# Shaping an antibody interface against archaeal Gar1

The target was Gar1 from a Hadesarchaea archaeon, a protein of the H/ACA RNA-protein complex that converts uridine to pseudouridine in RNA.

Target sequence: MKILGKVLHKGSKGLIIKCTFVPKLGKPVFDGRKRRVGEISDIFGPTTEPYAVIKTASEIDPSNLLGSTIYYEEEGVEKRRK

Starting antibody Fv: VH: EVQLQESGPSLVKPSQTLSLTCSVTGDSVTNDAWSWIRKFPGNKLEYMGYIDLDGKTYYHPSLKSRISITRDTSKNQYYLQLNSVTTEDTATYYCASSLLPVWGAGTTVTVSS VL: DIVLTQSPATLSVTPGDSVSLSCRASQSVGSFLHWYQQKSHESPRLLIKYASTLLSGIPSRFSGSGSGTDFTLSINSVETEDFGMYFCQQDYGTSYTFGGGTKLEIK

Folding the sequences together gives this model.
């Protein structure tokens, strides 16, 4: 797991995160409890300052994630559940 | 592969503090959320609490006045402290990763005078 | 505090029978419900995550279903190694909880 970034605010299409790196569309994202809380639905901004839109899981209240750190599973490193 | 091992006393007197250590090998203690779980006589499980990826702690409400979970990144360990124990705290204590199906073997702690 | 109620408390079966174990949550947990098996003198073993996702290495006779408040663990054609305790666990709330367990025993 590595830090994707903190949730800045709720946008019209999902939560907005200022990313520490450019993630991949459709990948799951996790909270600090390592729960899957959503997925990346859009990426925008320059590659030096990327932003992502997170479509939250339907059971998660997006307001509960405001200001929290969101984590990203590195492929081939964090696949412990298979 | 990730491995977890509990260590600490097997006998603690009432009113004392129970202190347990979980040693983590095969991964960094900063790469997961780490839990303490106990099994009572009679096969009932209780999720005592956990320390998350940010180092924040979350405790079962019935325990929050006397439980502490901490971690030490230099030793790659995390710890349980349970203050003011009673005979009702007699249980097998497990350390565990989050939904990584890795559990320690458990350590049995008896609280008795 | 989210209470998980498992039923029945004990289920006595003959190998080859198919069974269903129930877990009901006191409030919705969405899909944040997981199933564990614990045999005597062993640590718990995760079988199903997120209500229905079978972990790698778990036999396909195990399956999970449900969402929200009502969840089921099913075992098609119980084998002798399947006897033991089964627990549901939720991680929706900040205080994680286990159900009281169902004992699966030989008839």
């Amino acid at each position: 797991m590595k830090i994707l970034g903190k949730v800045l605010h709720k946008g019209s299409k999902g939560l907005i995160i200022k990313c520490t790196f450019v993630p991949k569309l459709g990948k799951p994202v996790f909270d600090g409890r390592k729960r899957r809380v959503g997925e990346i639905s859009d990426i925008f901004g320059p590659t030096t300052e990327p932003y992502a839109v997170i479509k939250t899981a339907s059971e998660i209240d997006p307001s509960n994630l405001l200001g929290s750190t969101i984590y990203y599973e590195e492929e081939g490193v964090e696949k412990r559940r298979k | 592969e990730v491995q977890l091992q509990e260590s600490g006393p097997s006998l603690v007197k009432p009113s004392q503090t129970l202190s347990l250590t979980c040693s983590v090998t095969g991964d960094s203690v900063t790469n997961d959320a780490w839990s303490w779980i106990r099994k009572f006589p009679g096969n009932k499980l209780e999720y005592m609490g956990y320390i998350d990826l940010d180092g924040k702690t979350y405790y079962h409400p019935s325990l929050k006045s006397r439980i502490s979970i901490t971690r030490d990144t230099s030793k790659n360990q995390y710890y349980l402290q349970l203050n003011s124990v009673t005979t009702e705290d007699t249980a097998t204590y497990y350390c565990a990763s989050s939904l990584l199906p890795v559990w320690g073997a458990g350590t049995t702690v008896t609280v008795s005078s | 505090d989210i209470v998980l109620t498992q039923s029945p408390a004990t289920l006595s079966v003959t190998p080859g029978d198919s069974v269903s174990l129930s877990c009901r949550a006191s409030q919705s947990v969405g899909s944040f419900l997981h199933w564990y098996q614990q045999k005597s003198h062993e640590s718990p073993r995760l079988l199903i995550k997120y209500a229905s996702t079978l972990l790698s290495g778990i036999p396909s006779r195990f399956s999970g279903s449900g969402s929200g408040t009502d969840f089921t663990l099913s075992i098609n054609s119980v084998e002798t190694e399947d006897f033991g305790m089964y627990f549901c666990q939720q991680d929706y709330g900040t205080s994680y909880t286990f159900g009281g367990g169902t004992k699966l025993e030989i008839k």

The site centred on the target's G32 and the positively charged R33, K34 and R35, with E59 and Y71 nearby. Numbering runs sequentially along each chain rather than following an antibody scheme. All the complexes were computed, so structures and binding outcomes alike are predictions, not measurements. Each mutant was built on and compared with the baseline, the best design up to that point.

## CDR-H2 and the target's G32 loop

The first mutant combined heavy-chain Y50→G and L53→G, and it ranked lower than the starting design. Heavy-chain Y50 had lain against the target's R33 and hydrogen-bonded to it, while L53 had covered the target's G32 and Y71 and made a backbone hydrogen bond with G32. The glycines kept almost none of this, and heavy-chain D54 lost its hydrogen bond to the target's Y71. Glycine removes packing surface and loosens the backbone, which probably outweighed the contacts gained elsewhere.

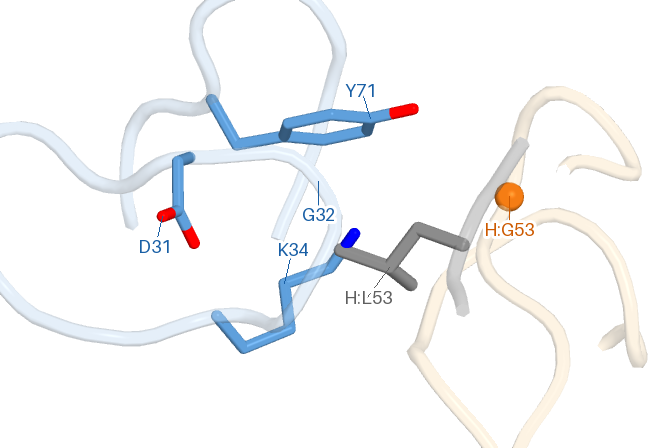
Heavy-chain L53→G near the target's G32 and Y71, with the old side chain in gray, the new one in orange and target residues in blue. Dashes in these pictures mark polar contacts in a single prediction; only those that persist from model to model count as bonds in the text.

Heavy-chain L53→D with light-chain Y96→V ranked far lower. The complex could not be modelled reliably, leaving only the old contacts as clues. Aspartate put a charge where leucine had met the target's G32 and Y71, and valine removed a CDR-L3 ring that had rested against the target's R33. Either could have been costly.

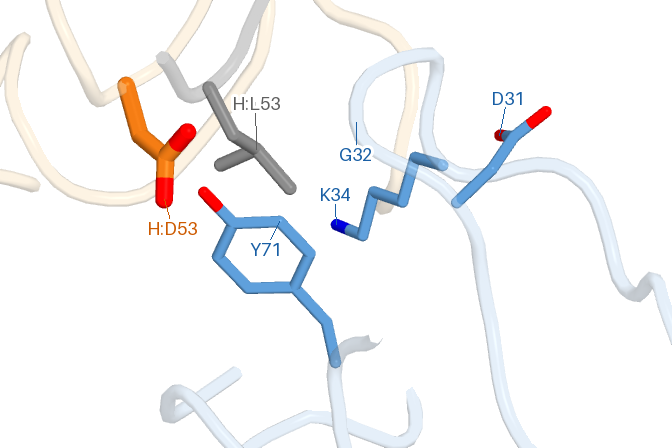
Heavy-chain L53→D, overlaid on the baseline pose, near the target's G32 and Y71.

## The light chain and the target's R35

Light-chain F32→L, in CDR-L1, ranked higher and became the baseline. Phenylalanine had contacted the target's R35, E59 and I60, whereas leucine kept only R35. The antibody settled differently, bringing heavy-chain L99 against R35 and light-chain Y50 against R35 and E59, though it gave up hydrogen bonds to R33 and E59. The smaller side chain may have made room for a better overall fit.

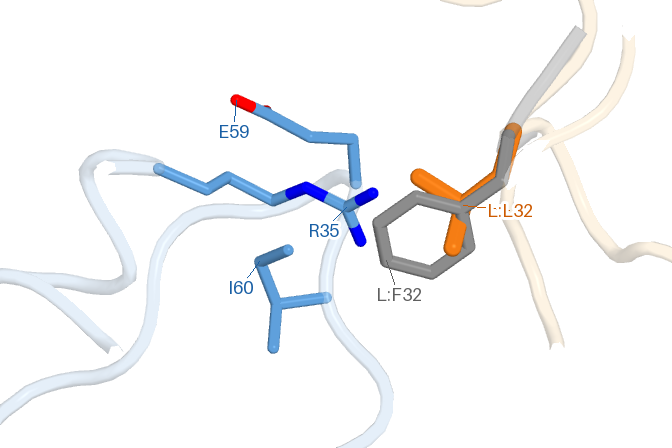
Light-chain F32→L beside the target's R35, E59 and I60, with the old binder overlaid on the new pose.

Pairing heavy-chain D54→S with light-chain D91→N gave a mutant that ranked far lower, with no dependable binding arrangement. Heavy-chain D54 had hydrogen-bonded to the target's Y71. Light-chain D91 had formed a salt bridge with the target's R35 and backbone hydrogen bonds to R33 and R35. Asparagine keeps aspartate's shape but not its charge, so the salt bridge was a plausible cause, although the serine may have contributed.

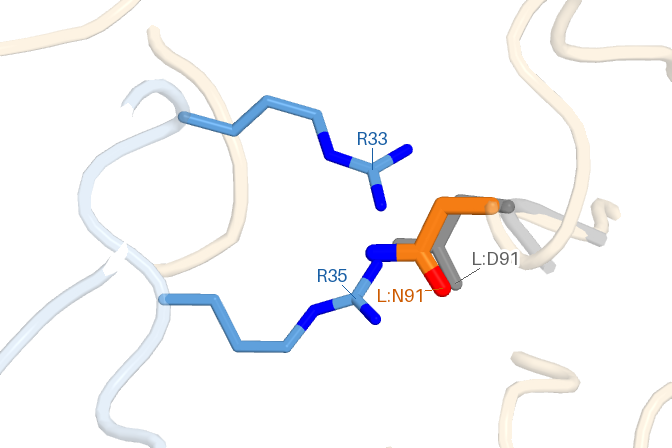
Light-chain D91→N, overlaid on the baseline pose, near the target's R33 and R35.

## CDR-H3 and the neighbouring light chain

Heavy-chain P101→D together with light-chain S56→D ranked higher, and both edits were carried forward. Neither original residue had held a stable contact with the target. Heavy-chain D101 now formed a salt bridge with the target's R80, while light-chain D56 stayed out of contact. The antibody moved again, with heavy-chain S98 hydrogen-bonding to the target's R33 and L99 lying against it, as light-chain L32 drew away from R35. Extra negative charge may have suited this basic surface, or removing proline may have freed CDR-H3; the pair could not separate these ideas.

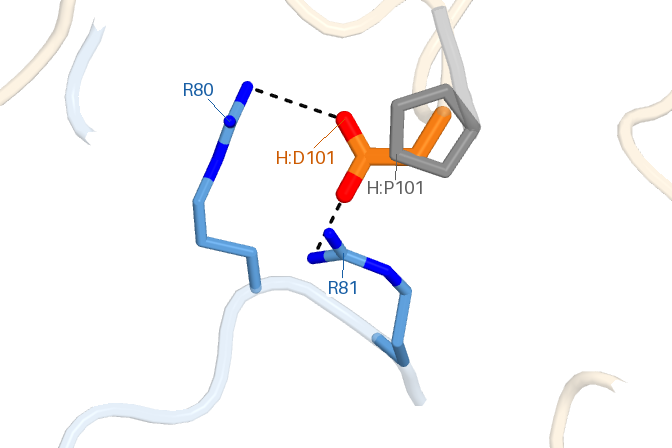
Heavy-chain P101→D near the target's R80 and R81.

The mutant carrying light-chain S31→N and D91→L ranked far lower. Its placement on the target was uncertain. Light-chain S31 had only grazed the target's E59, but D91 had by now been forming salt bridges with both R33 and R35. Leucine cannot balance their charge, which made position 91 the likelier culprit.

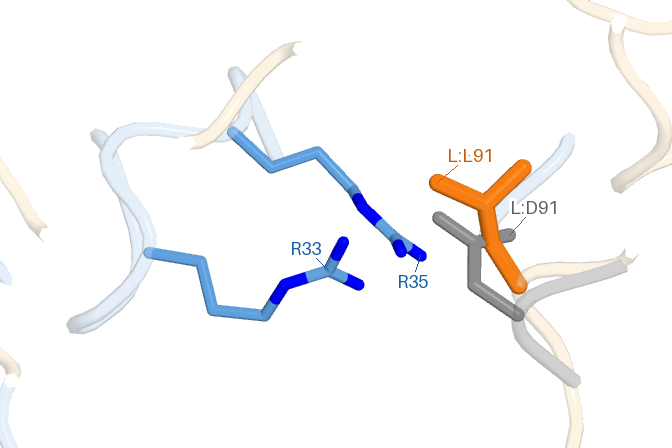
Light-chain D91→L, overlaid on the baseline pose, beside the target's R33 and R35.

Heavy-chain S98→Y plus light-chain K49→E also ranked far lower and yielded no trustworthy complex. Heavy-chain S98 had hydrogen-bonded with the target's R33 at close range, where a tyrosine ring may not have fitted. Light-chain K49, a framework residue, had made no lasting target contact, but reversing its charge could have disturbed nearby loops.

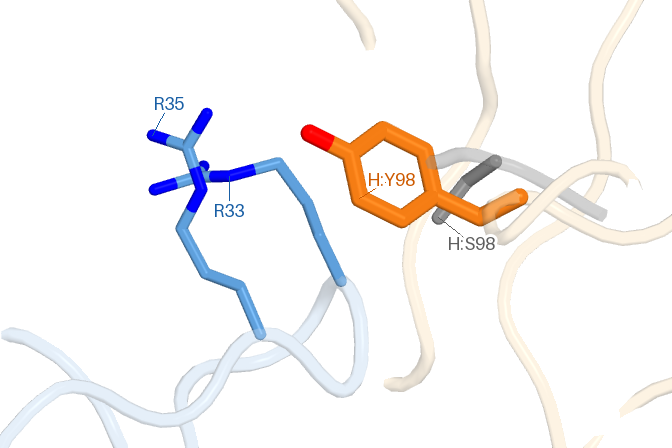
Heavy-chain S98→Y near the target's R33 and R35.

## The CDR1 loops and their surroundings

Heavy-chain D32→I ranked about level with the baseline and was not kept. The aspartate had rested against the target's K34 and formed a salt bridge with R80, while isoleucine merely brushed K34. Heavy-chain S98 also rearranged its hydrogen bonding to the target's R33. This salt bridge was apparently dispensable, perhaps because exposed charges are already well served by water.

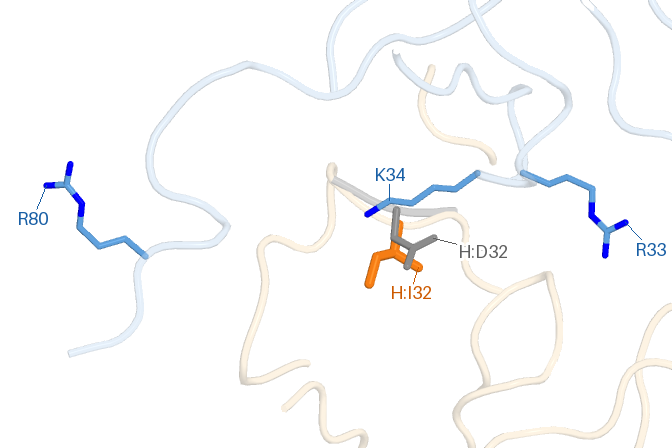
Heavy-chain D32→I near the target's R33, K34 and R80.

With heavy-chain N31→V and D54→Q, the ranking was again essentially unchanged, and the baseline stayed. Valine lost asparagine's hydrogen bond to the backbone of the target's M1 but preserved its own backbone bond to K34. In CDR-H2, the longer glutamine lay against the target's I3 and Y71, which aspartate had scarcely reached, and hydrogen-bonded to T69 and Y71. Gain and loss may have cancelled, or neither mattered much.

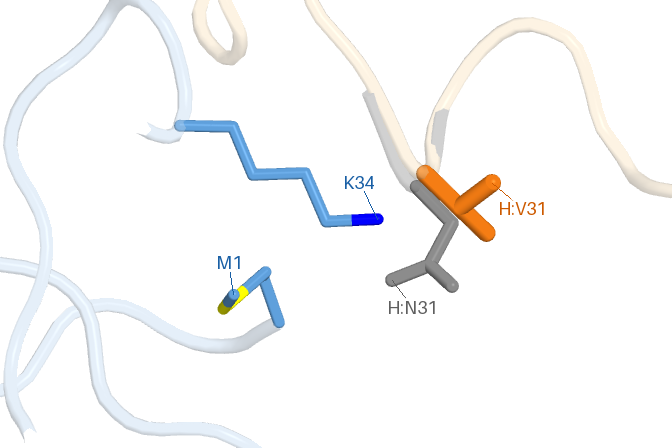
Heavy-chain N31→V beside the target's M1 and K34.

Heavy-chain D32→S with light-chain L55→E ranked higher, making this mutant the baseline. Serine gave up the salt bridge to the target's R80 and only skimmed K34, and heavy-chain S98 adjusted its bonding to R33 as it had with isoleucine. Light-chain position 55, in CDR-L2, had no persistent target contact before or after. The contacts did not explain the gain, and neither edit could be credited alone.

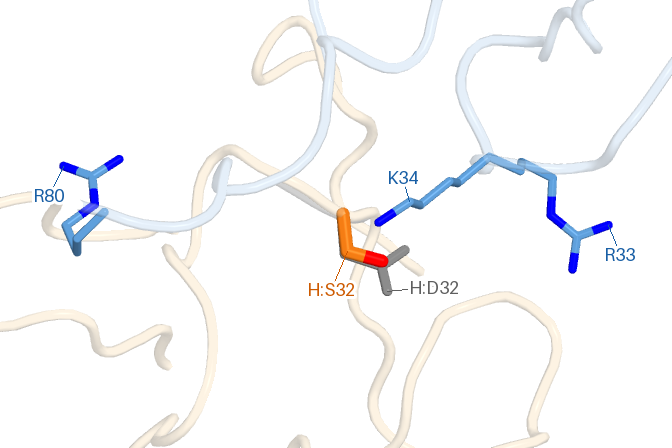
Heavy-chain D32→S near the target's R33, K34 and R80.

Reverting light-chain L32→F ranked lower. Leucine had been only marginally in contact with the target's R35 and E59, whereas phenylalanine pressed against R35 and I60. Both directions of this swap therefore favored leucine despite its sparser contacts, suggesting that the ring's bulk hindered the fit of the wider interface.

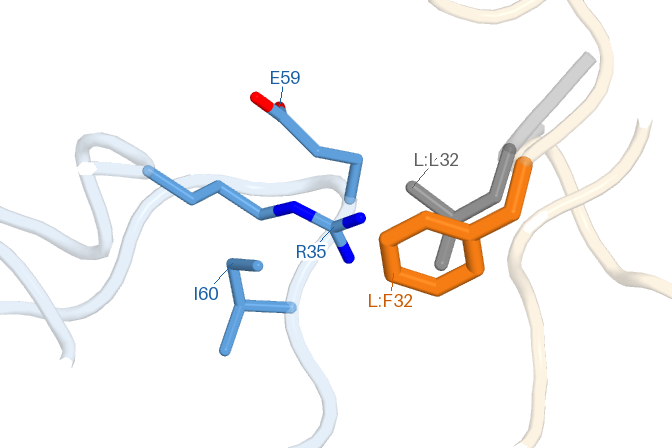
Light-chain L32→F beside the target's R35, E59 and I60.

On its own, heavy-chain S32→V ranked far lower. Both residues made only glancing contact with the target's K34, so the contacts offered no explanation. A simple dislike of branched, nonpolar side chains did not fit either, since isoleucine had been tolerated here on an earlier baseline.

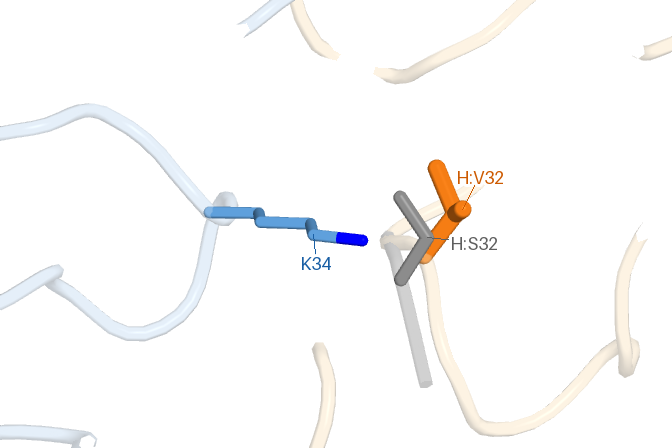
Heavy-chain S32→V near the target's K34.

## The tyrosines around the target's R33 and R35

Light-chain Y50→K combined with D91→W ranked far lower, and no convincing complex emerged. Light-chain Y50, in CDR-L2, had lain across the target's R35 and E59, while D91 had paired with the charges of R33 and R35. Lysine brought positive charge toward an arginine, and tryptophan replaced the acid with a bulky neutral ring. Both were plausible liabilities.

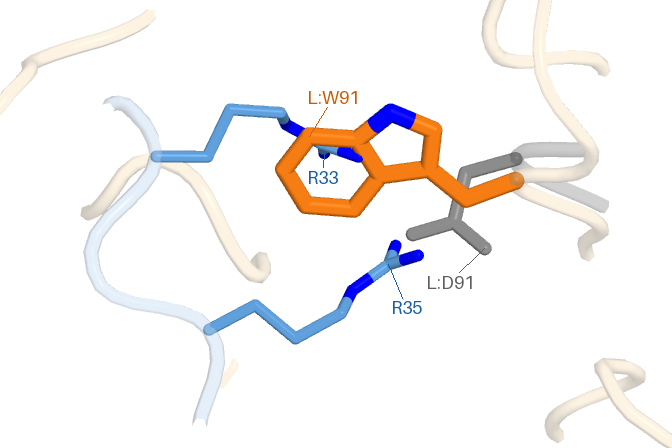
Light-chain D91→W, overlaid on the baseline pose, near the target's R33 and R35.

The single edit heavy-chain Y50→D ranked lower. Tyrosine's packing against the target's R33 gave way to a salt bridge, and the antibody repositioned. Heavy-chain D52 and Y58 gained contact with R33, but N31 lost its hydrogen bonds to the target's M1 and K34, and L53 left K34. An aromatic ring can lie flat against arginine, and that support seemed more useful here than another charge pair.

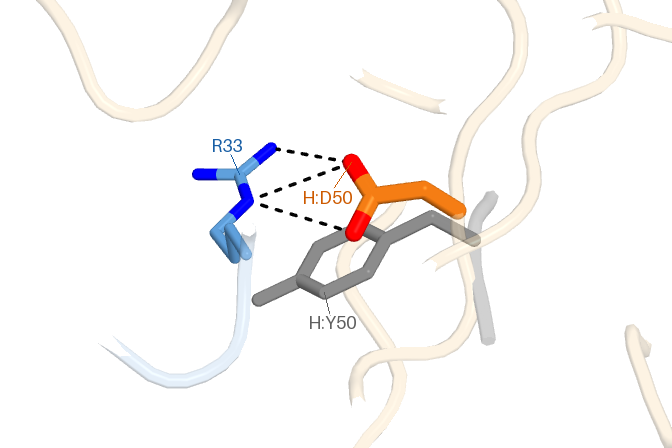
Heavy-chain Y50→D beside the target's R33.

Light-chain Y50→P with Y96→S ranked lower as well. Light-chain Y50 had covered the target's R35 and E59, and Y96 had both packed against and hydrogen-bonded to R33. Neither replacement stayed in contact with the target. A new hydrogen bond from heavy-chain Y47 to R33 apparently could not make up for the missing rings.

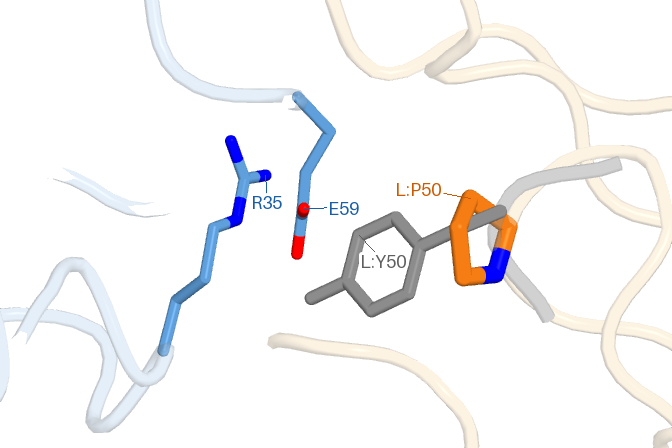
Light-chain Y50→P near the target's R35 and E59.

## The whole interface

The best design carried heavy-chain D32→S and P101→D with light-chain F32→L, L55→E and S56→D. It ranked far higher than the starting antibody, and its interface was predicted with confidence.

Final design: VH: EVQLQESGPSLVKPSQTLSLTCSVTGDSVTNSAWSWIRKFPGNKLEYMGYIDLDGKTYYHPSLKSRISITRDTSKNQYYLQLNSVTTEDTATYYCASSLLDVWGAGTTVTVSS VL: DIVLTQSPATLSVTPGDSVSLSCRASQSVGSLLHWYQQKSHESPRLLIKYASTLEDGIPSRFSGSGSGTDFTLSINSVETEDFGMYFCQQDYGTSYTFGGGTKLEIK

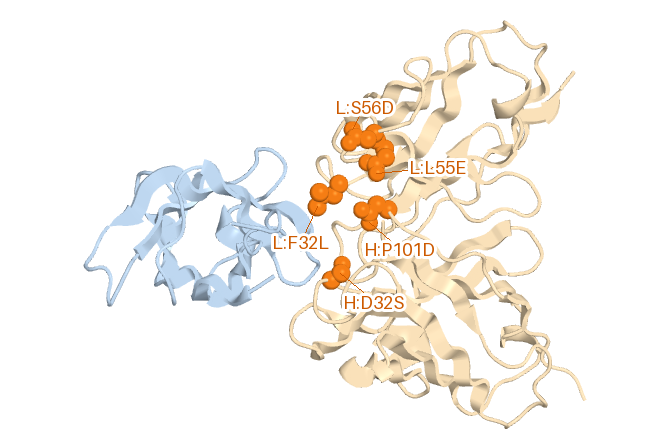
The final complex, with the target in pale blue, the binder in pale orange and side chains that differ from the start as orange spheres.

The predictions favored a binder that surrounded the target's R33 and R35 with an acid and with packing surfaces. Light-chain D91 supplied the salt bridges, and every mutant replacing it ranked far lower, though always alongside another edit. Tyrosines at heavy-chain 50 and light-chain 50 and 96 lay against these arginines, helped by heavy-chain L99 and the small, hydrogen-bonding S98. Nonpolar heavy-chain L53 covered the target's M1, G32, K34 and Y71, while heavy-chain N31 and D27 met K34 through a backbone hydrogen bond and a salt bridge, respectively.

At the edges, the predictions preferred leucine to phenylalanine at light-chain 32 and serine to valine at heavy-chain 32. Added acids at heavy-chain 101 and light-chain 55 and 56 accompanied improvements, but none was tested alone or held a steady target contact in the final model. The changes to avoid were removing the charge at light-chain 91, stripping away the tyrosines or heavy-chain L53, and probably crowding heavy-chain 98. A new salt bridge or extra packing did not by itself ensure better predicted binding.